# Substitutions in a minibinder against a GntR family regulator

The target is a DNA-binding GntR family transcriptional regulator from Streptosporangiales.

Target sequence: MAIDDNDPRPPFLQLADALRQDIKSGQYPPGTRLPSIRELAKTHGISAQTVQNALRELRHEGLVISQQGRALFVRDPERGVSAEPSLSERVAELESTLKTLANRVEALEAAHQNQ

Starting binder sequence: SKEEKEKVDRILKATGGENLDYAKELGLDFSVEEINEAIILYTAKYMLGIEEFNEETIKKGYSILADMSDDDAFDFVMLNQDAIIEFLKKLKNQ

Structure prediction before any mutation:
Amino acid sequence: MAIDDNDPRPPFLQLADALRQDIKSGQYPPGTRLPSIRELAKTHGISAQTVQNALRELRHEGLVISQQGRALFVRDPERGVSAEPSLSERVAELESTLKTLANRVEALEAAHQNQ
Amino acid sequence: SKEEKEKVDRILKATGGENLDYAKELGLDFSVEEINEAIILYTAKYMLGIEEFNEETIKKGYSILADMSDDDAFDFVMLNQDAIIEFLKKLKNQ
């Protein structure tokens, strides 16, 4: 188990560190799929939310990528030019976020006009 | 179908408490029913690009989640948790 009760850090940071080390050591080779959230939660004795928080860290660092929104894979450097998400991927994610925010602003403006 | 609905309801039940607690940590007061509906609508939007949200959209979202394995469906909901919460904020505050 990656979680040490004597470690003062939150469990999700401890898991993120353990998975990062497993990726760097080759226990999860480039291009391979990580275990599911339920499998990781069972293996480490933690909640699914804690696992998701750890995976969010690894995704933000660019060590893992999502396919079809659900399968996380270790980034394969030979397929990409960096260990981070590509600029195109980051731009696409930002554009999606911006579109969501723009839709929210439009809805708020419509609601105020109808009051 | 009944089987599709029962499978998806298990996934929604399995993820609902986590998403509810996560939303509360963000200062958001959503019901589990609102979160579950957002999950289904978001699934259809994400996988099919649908922008009109009606009863047909809900049926498509159910079918898509039912076609995933249980672990894939669980992962989809949890890995996209932030996007689903933002989507629900839009739906509720429109």

All structures and binding outcomes described here are computed predictions, not measurements.

## Binder helices 1 and 2 and the target's Gly69 loop

The variant Y46H/D82E is predicted to strongly destabilize the complex relative to the starting design, which remains the reference. Binder Tyr46 lies against target Gln68 and Gly69 and hydrogen bonds to the Gly69 backbone, whereas the smaller His46 only bonds to the Gln68 backbone. Binder Glu82 keeps the salt bridge to target Arg56. The binder shifts, breaking interactions that include the salt bridge from its Asp72 to target Arg70. Lost packing at position 46 may contribute, but the substitutions are not separated.

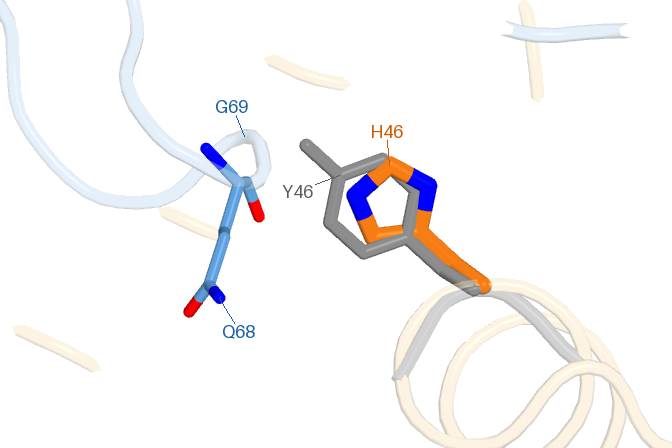
Y46H beside target Gln68 and Gly69, with the old side chain in gray overlaid on the new pose, the new side chain in orange and target residues in blue. Throughout, dashed lines are the polar contacts of just the one model drawn; the description keeps to bonds found in a majority of the models.

With E3K and L20V, predicted affinity rises. Neither helix 1 position contacts the target consistently, before or after. The binder nevertheless repositions: its Glu18 gains a hydrogen bond to the backbone of target Gln49, and its Asp71 approaches the similarly charged target Glu39. The benefit appears indirect, and the contacts do not reveal which substitution is responsible. This variant becomes the reference.

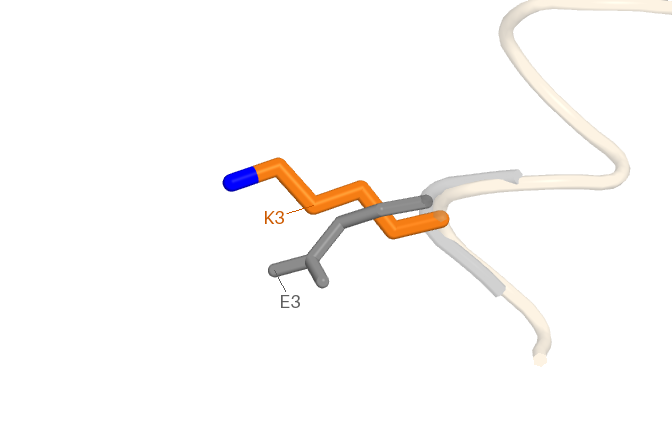
E3K, with no target residue near enough to be drawn.

## The acidic residues of binder helix 4

Together, D71L, D75F and F76Y are predicted to be severely damaging. In the reference, binder Asp71 forms a salt bridge with target Arg38, and binder Asp75 sits against target Ser36, Ile37 and Arg70 while hydrogen bonding to the Ile37 backbone. Binder Phe76 covers target Gly69 and Arg70. The variant cannot be placed reliably on the target, plausibly because hydrophobic side chains cannot replace the polar interactions of the aspartates.

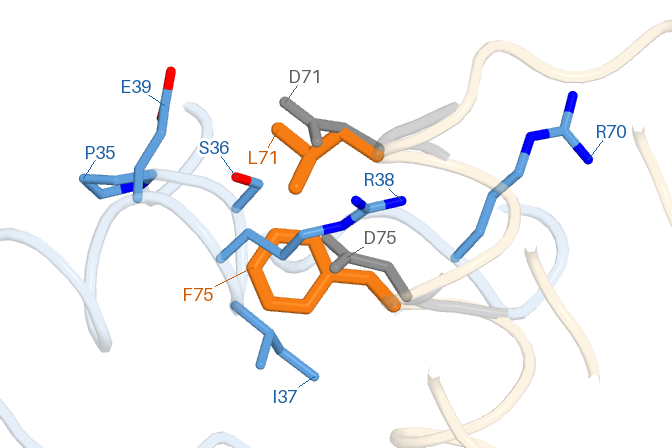
D75F and D71L overlaid on the reference pose, near target Ser36, Ile37, Arg38, Glu39 and Arg70.

The D29S/D82E variant is expected to be a weaker binder than the reference. Binder position 29 lies in a loop and makes no lasting target contact with either side chain. Binder Glu82 preserves the salt bridge to target Arg56 and adds packing against it, but binder Tyr22 loses its hydrogen bond to that arginine and its contact with target Gln49. The longer acid may disturb the arrangement around Arg56.

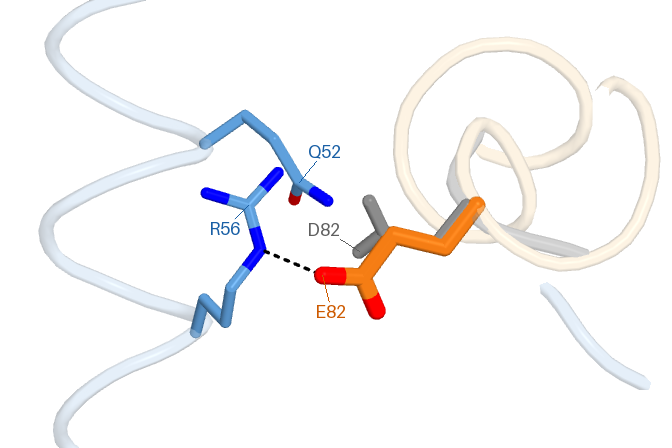
D82E with target Gln52 and Arg56.

Combining D75V with F76Y makes predicted affinity fall sharply. No reliable binding mode emerges. Valine lacks the carboxylate with which binder Asp75 can accept a hydrogen bond from the target Ile37 backbone, while tyrosine adds a hydroxyl where binder Phe76 meets target Gly69 and Arg70. Both hydrophobic replacements of Asp75 come with F76Y, so either position could account for the damage.

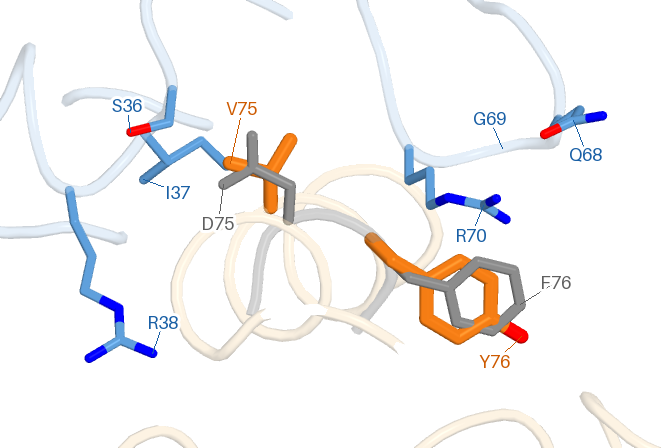
D75V and F76Y on the reference pose, beside target Ser36 to Arg38 and Gln68 to Arg70.

The set G16Q, Y46R and D82E is predicted to destabilize the complex greatly. The binder's placement becomes uncertain, so only the earlier contacts can be interpreted. Binder Gly16 has no persistent partner, binder Asp82 pairs with target Arg56, and binder Tyr46 rests on target Gln68 and Gly69. A flexible, positive arginine may be a poor substitute for that ring, particularly on a target loop that also carries Arg70.

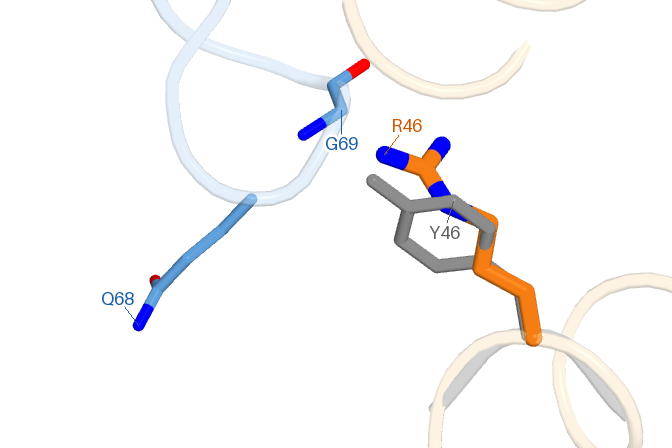
Y46R superimposed on the reference pose at target Gln68 and Gly69.

Introducing D70Y and D82Y gives what is expected to be a much weaker binder. Binder Tyr70 leans on target Arg38, replacing the backbone hydrogen bond made by Asp70. Binder Tyr82 gives up the salt bridge to target Arg56 and instead meets target Ala92 and Ser96. Hydrogen bonds from binder Tyr22 to target Arg56 and from binder Leu79 to target Arg59 also disappear. The new aromatic packing apparently fails to compensate for these polar interactions.

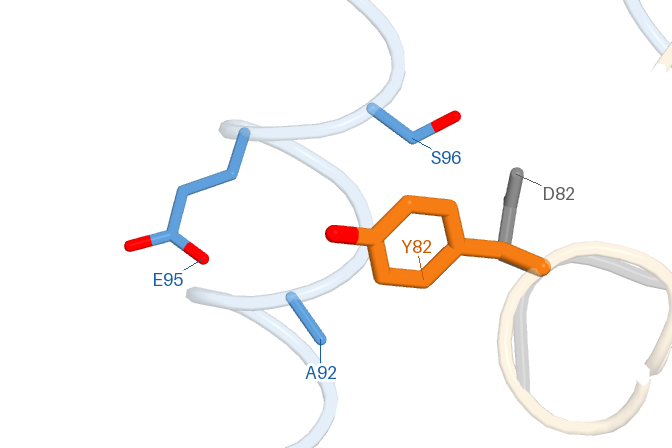
D82Y near target Ala92, Glu95 and Ser96, with the reference overlaid on the new pose.

## The surface around target Gln49

I11V, E18D and Y22R are predicted to be tolerated, leaving affinity about unchanged. Binder position 11 loses a marginal contact with target Arg38, and binder Asp18 still touches target Gln49 but lacks the hydrogen bond that Glu18 makes to its backbone. Binder Tyr22 had contacted Gln49 and hydrogen bonded to target Arg56; Arg22 instead brings a positive charge near that arginine. The contacts do not explain why this costs so little. The substitutions are not carried forward.

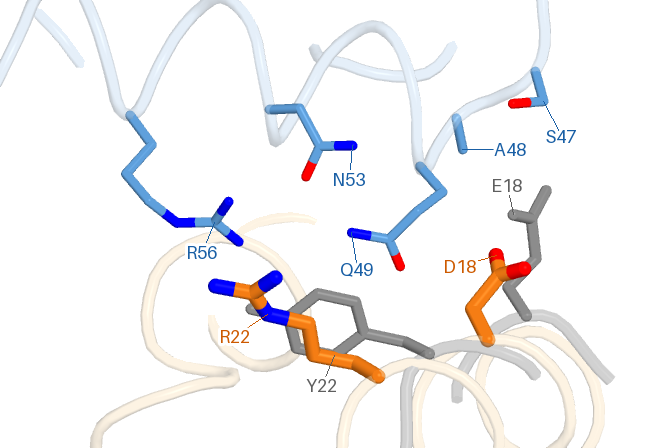
E18D and Y22R with target Ser47, Ala48, Gln49, Asn53 and Arg56.

When I11H accompanies M78Y, predicted affinity falls. Binder His11 makes no sustained target contact. In helix 4, binder Met78 fits against target Ile37, Ala48 and Gln49; Tyr78 exchanges the Gln49 contact for packing against target Gln52 and retains the backbone hydrogen bond to that residue. Binder Asp70 also loses its bond to target Arg38. A rigid ring may fit here less well than flexible methionine, although I11H could contribute.

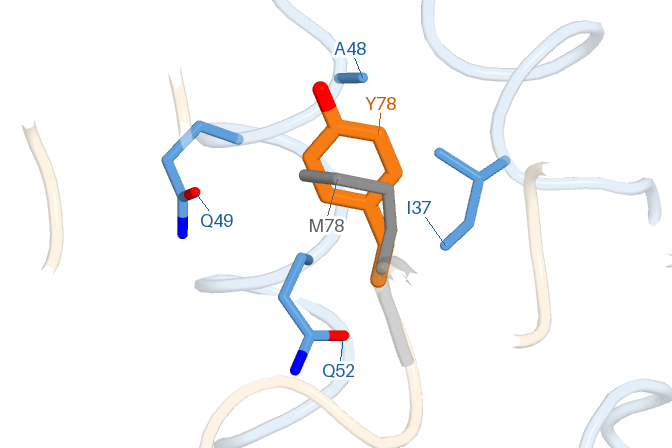
M78Y among target Ile37, Ala48, Gln49 and Gln52, with the reference overlaid on the new pose.

The pair Y22L/S31G is predicted to be damaging. Binder Leu22 keeps neither the packing of Tyr22 against target Gln49 nor its hydrogen bond to target Arg56, and binder loop position 31 stays out of the interface. Since the Arg22 variant is tolerated, that hydrogen bond seems dispensable in some settings. Position 22 may prefer a long side chain with a polar end, or Gly31 may loosen the binder's loop.

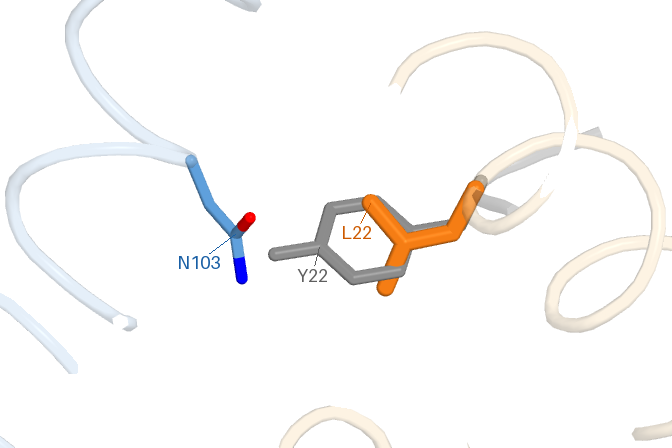
Y22L and target Asn103, with the reference superimposed on the new pose.

With I11H, M78N and L79H, the complex is predicted to be far less stable. The variant has no dependable docked position. In the reference, binder Ile11 only grazes target Arg38, but binder Met78 and Leu79 both press against target Ile37, and Leu79 also reaches target Arg70 and Leu72. Making both helix 4 residues more polar probably deprives this hydrophobic patch of a matching surface.

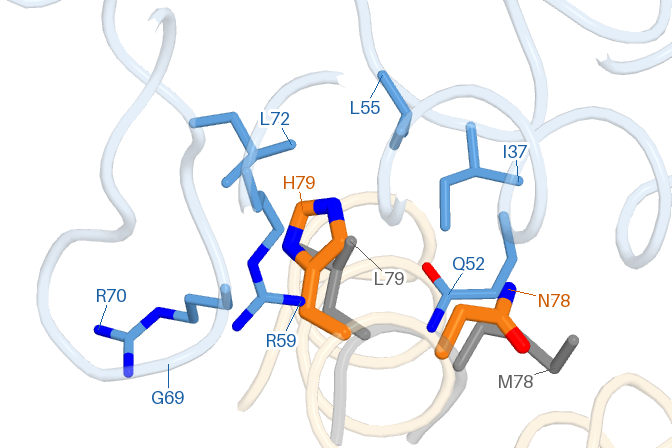
L79H and M78N on the reference pose, with target residues including Ile37, Gln52, Arg59, Arg70 and Leu72.

Y22D combined with M78Y produces a steep fall in predicted affinity. The bound arrangement cannot be assigned with confidence. Aspartate at binder position 22 might complement target Arg56 in charge, but it has much less reach than tyrosine and no ring to lay against target Gln49. The milder loss for I11H/M78Y suggests that Y22D adds damage, though the comparison does not isolate it.

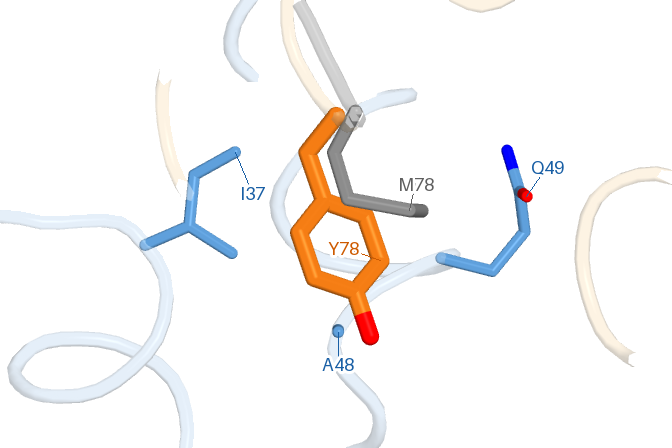
M78Y overlaid on the reference pose beside target Ile37, Ala48 and Gln49.

## Binder helix 4 across target Ile37 and Arg70

D70L and D75E are together predicted to destabilize the complex. Binder Leu70 only brushes target Arg38, without the backbone hydrogen bond of Asp70. Binder Glu75 still bonds to the target Ile37 backbone but no longer lies against target Arg70. The binder moves, and its Asp72 loses the salt bridge to target Arg33. One reading is that the extra methylene at position 75 preserves the hydrogen bond at the cost of displacing the helix.

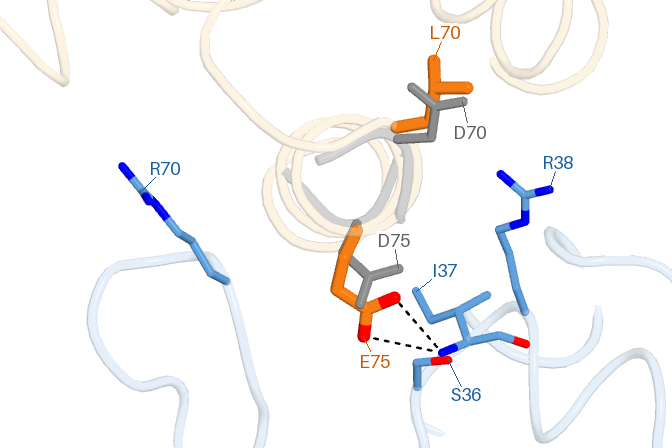
D75E and D70L near target Ser36, Ile37, Arg38 and Arg70, with the reference overlaid on the new pose.

The variant carrying D72E, M78H and L79I is expected to bind far more weakly. Binder Asp72 forms salt bridges with target Arg33 and Arg70, whereas Glu72 retains only a glancing contact with Arg70. Binder His78 lacks the methionine's contact with target Gln49, and binder Ile79 leaves target Ile37 to lie along target Gly69 to Leu72 as the pose changes. Conserving charge or hydrophobicity thus seems insufficient, though the individual effects are unresolved.

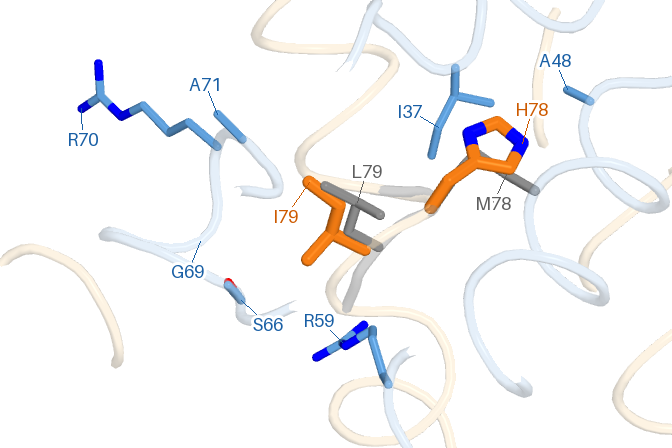
L79I and M78H with target residues including Ile37, Ala48, Arg59 and Arg70, the reference overlaid on the new pose.

## Side chains facing target Ala48, Gln49 and Gly69

E18L, Y46F and M47N are jointly predicted to be advantageous. Binder Leu18 lightly touches target Ala48 and Gln49, giving up the hydrogen bond of Glu18. Binder Phe46 keeps the ring against target Gln68 and Gly69 without bonding to the backbone, and binder Asn47, like Met47, is only marginally in contact. The ring therefore seems more important than the hydroxyl at position 46. Binder Asp71 is no longer close to target Glu39, which may ease repulsion, but no single substitution can be credited. This variant becomes the reference.

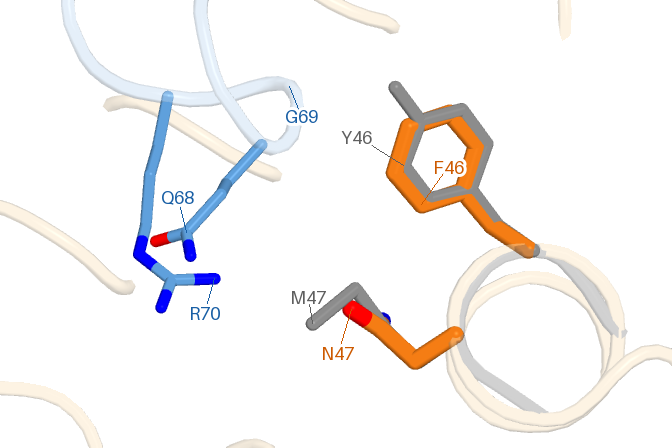
Y46F and M47N beside target Gln68, Gly69 and Arg70, with the earlier binder overlaid on the new pose.

Adding L18F, F46L and D70N lowers predicted affinity. Binder Phe18 sits more fully against target Ala48 and Gln49, and binder Asn70 keeps the backbone hydrogen bond to target Arg38. Binder Leu46, however, loses hold of target Gln68 and Gly69, and the salt bridge between binder Asp72 and target Arg70 breaks. This is consistent with a preference for a six-membered aromatic ring at position 46.

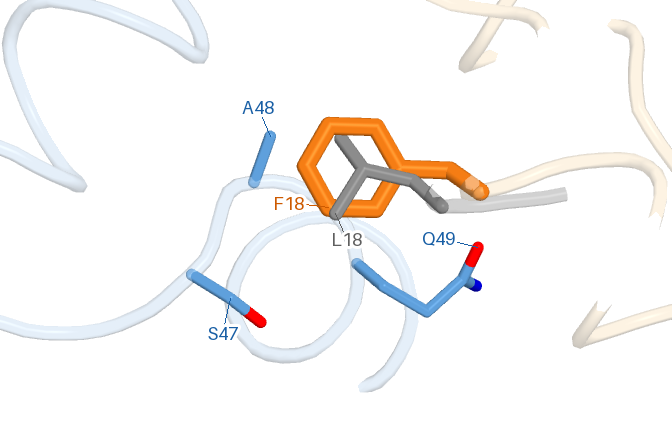
L18F with target Ser47, Ala48 and Gln49.

The K13P/F74Y/Q94N variant is expected to be a weaker binder. Binder Tyr74 contacts target Ile37, Arg38 and Ala48 just as Phe74 does, and binder positions 13 and 94 remain outside the interface. Binder Met78 loses contact with target Gln49, but the contacts otherwise explain little. Proline may distort helix 1, or the added hydroxyl may be poorly accommodated.

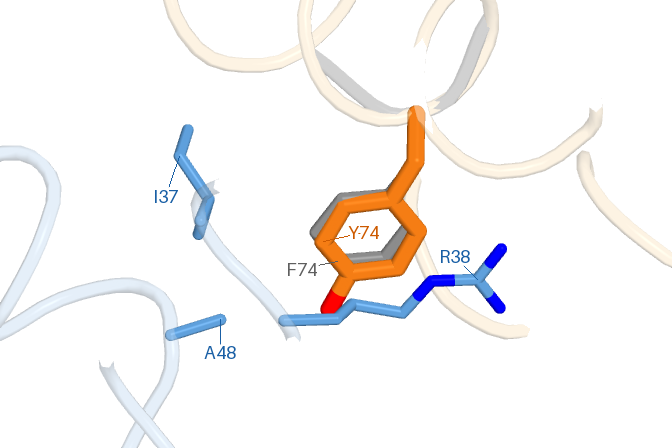
F74Y with target Ile37, Arg38 and Ala48.

Y22R, L79R and Q81M are predicted to be highly damaging in combination. No well-defined complex is obtained. Arginine at binder position 79 puts positive charge where leucine meets target Ile37 and Leu72, close to target Arg59 and Arg70. Methionine cannot reproduce the hydrogen bonds from binder Gln81 to target Gln49 and Arg56. Because Y22R is tolerated in an earlier combination, L79R and Q81M are the likelier causes.

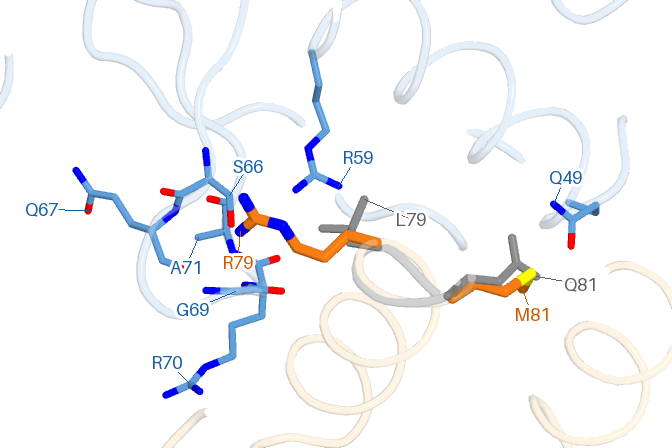
L79R and Q81M on the reference pose, with target residues including Gln49, Arg59, Gly69 and Arg70.

## The interface as a whole

The best design overall carries E3K, E18L, L20V, Y46F and M47N. It is expected to be a much stronger binder than the starting design, and its interface is modelled with confidence.

Final binder sequence: SKKEKEKVDRILKATGGLNVDYAKELGLDFSVEEINEAIILYTAKFNLGIEEFNEETIKKGYSILADMSDDDAFDFVMLNQDAIIEFLKKLKNQ

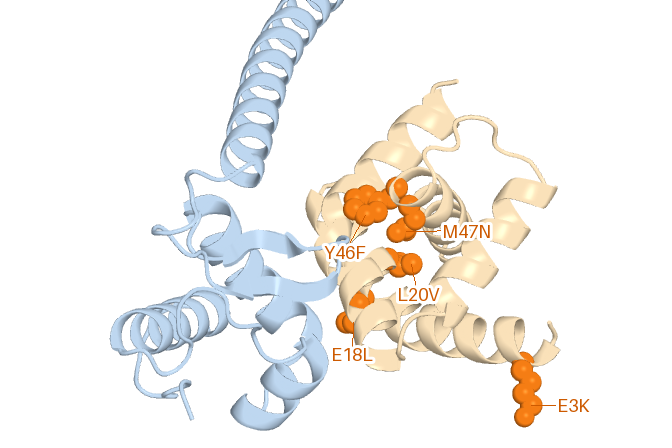
The final complex, with the target in pale blue, the binder in pale orange and side chains that differ from the start as orange spheres.

The predictions favor a binder whose helix 4 combines hydrophobic side chains with short acids. Binder Phe74, Met78 and Leu79 surround target Ile37, and binder Phe76 covers target Gly69 and Arg70. Binder Asp71 pairs with target Arg38, binder Asp72 with target Arg33 and Arg70, and binder Asp82 with target Arg56. Hydrogen bonds join binder Asp75 to the target Ile37 backbone and binder Gln81 to target Gln49 and Arg56. Outside this helix, the predictions favor phenylalanine or tyrosine at binder position 46 and tyrosine at position 22, where arginine is tolerated in one combination.

The changes to avoid, as inferred from variants with several substitutions each, are lengthening the interface aspartates or making them hydrophobic, placing polar or charged residues at positions 78 and 79, and removing the six-membered ring at position 46. Every variant that alters helix 4 lowers predicted affinity, while the predicted gains come from substitutions in helices 1 and 2, at the edge of the interface or away from it.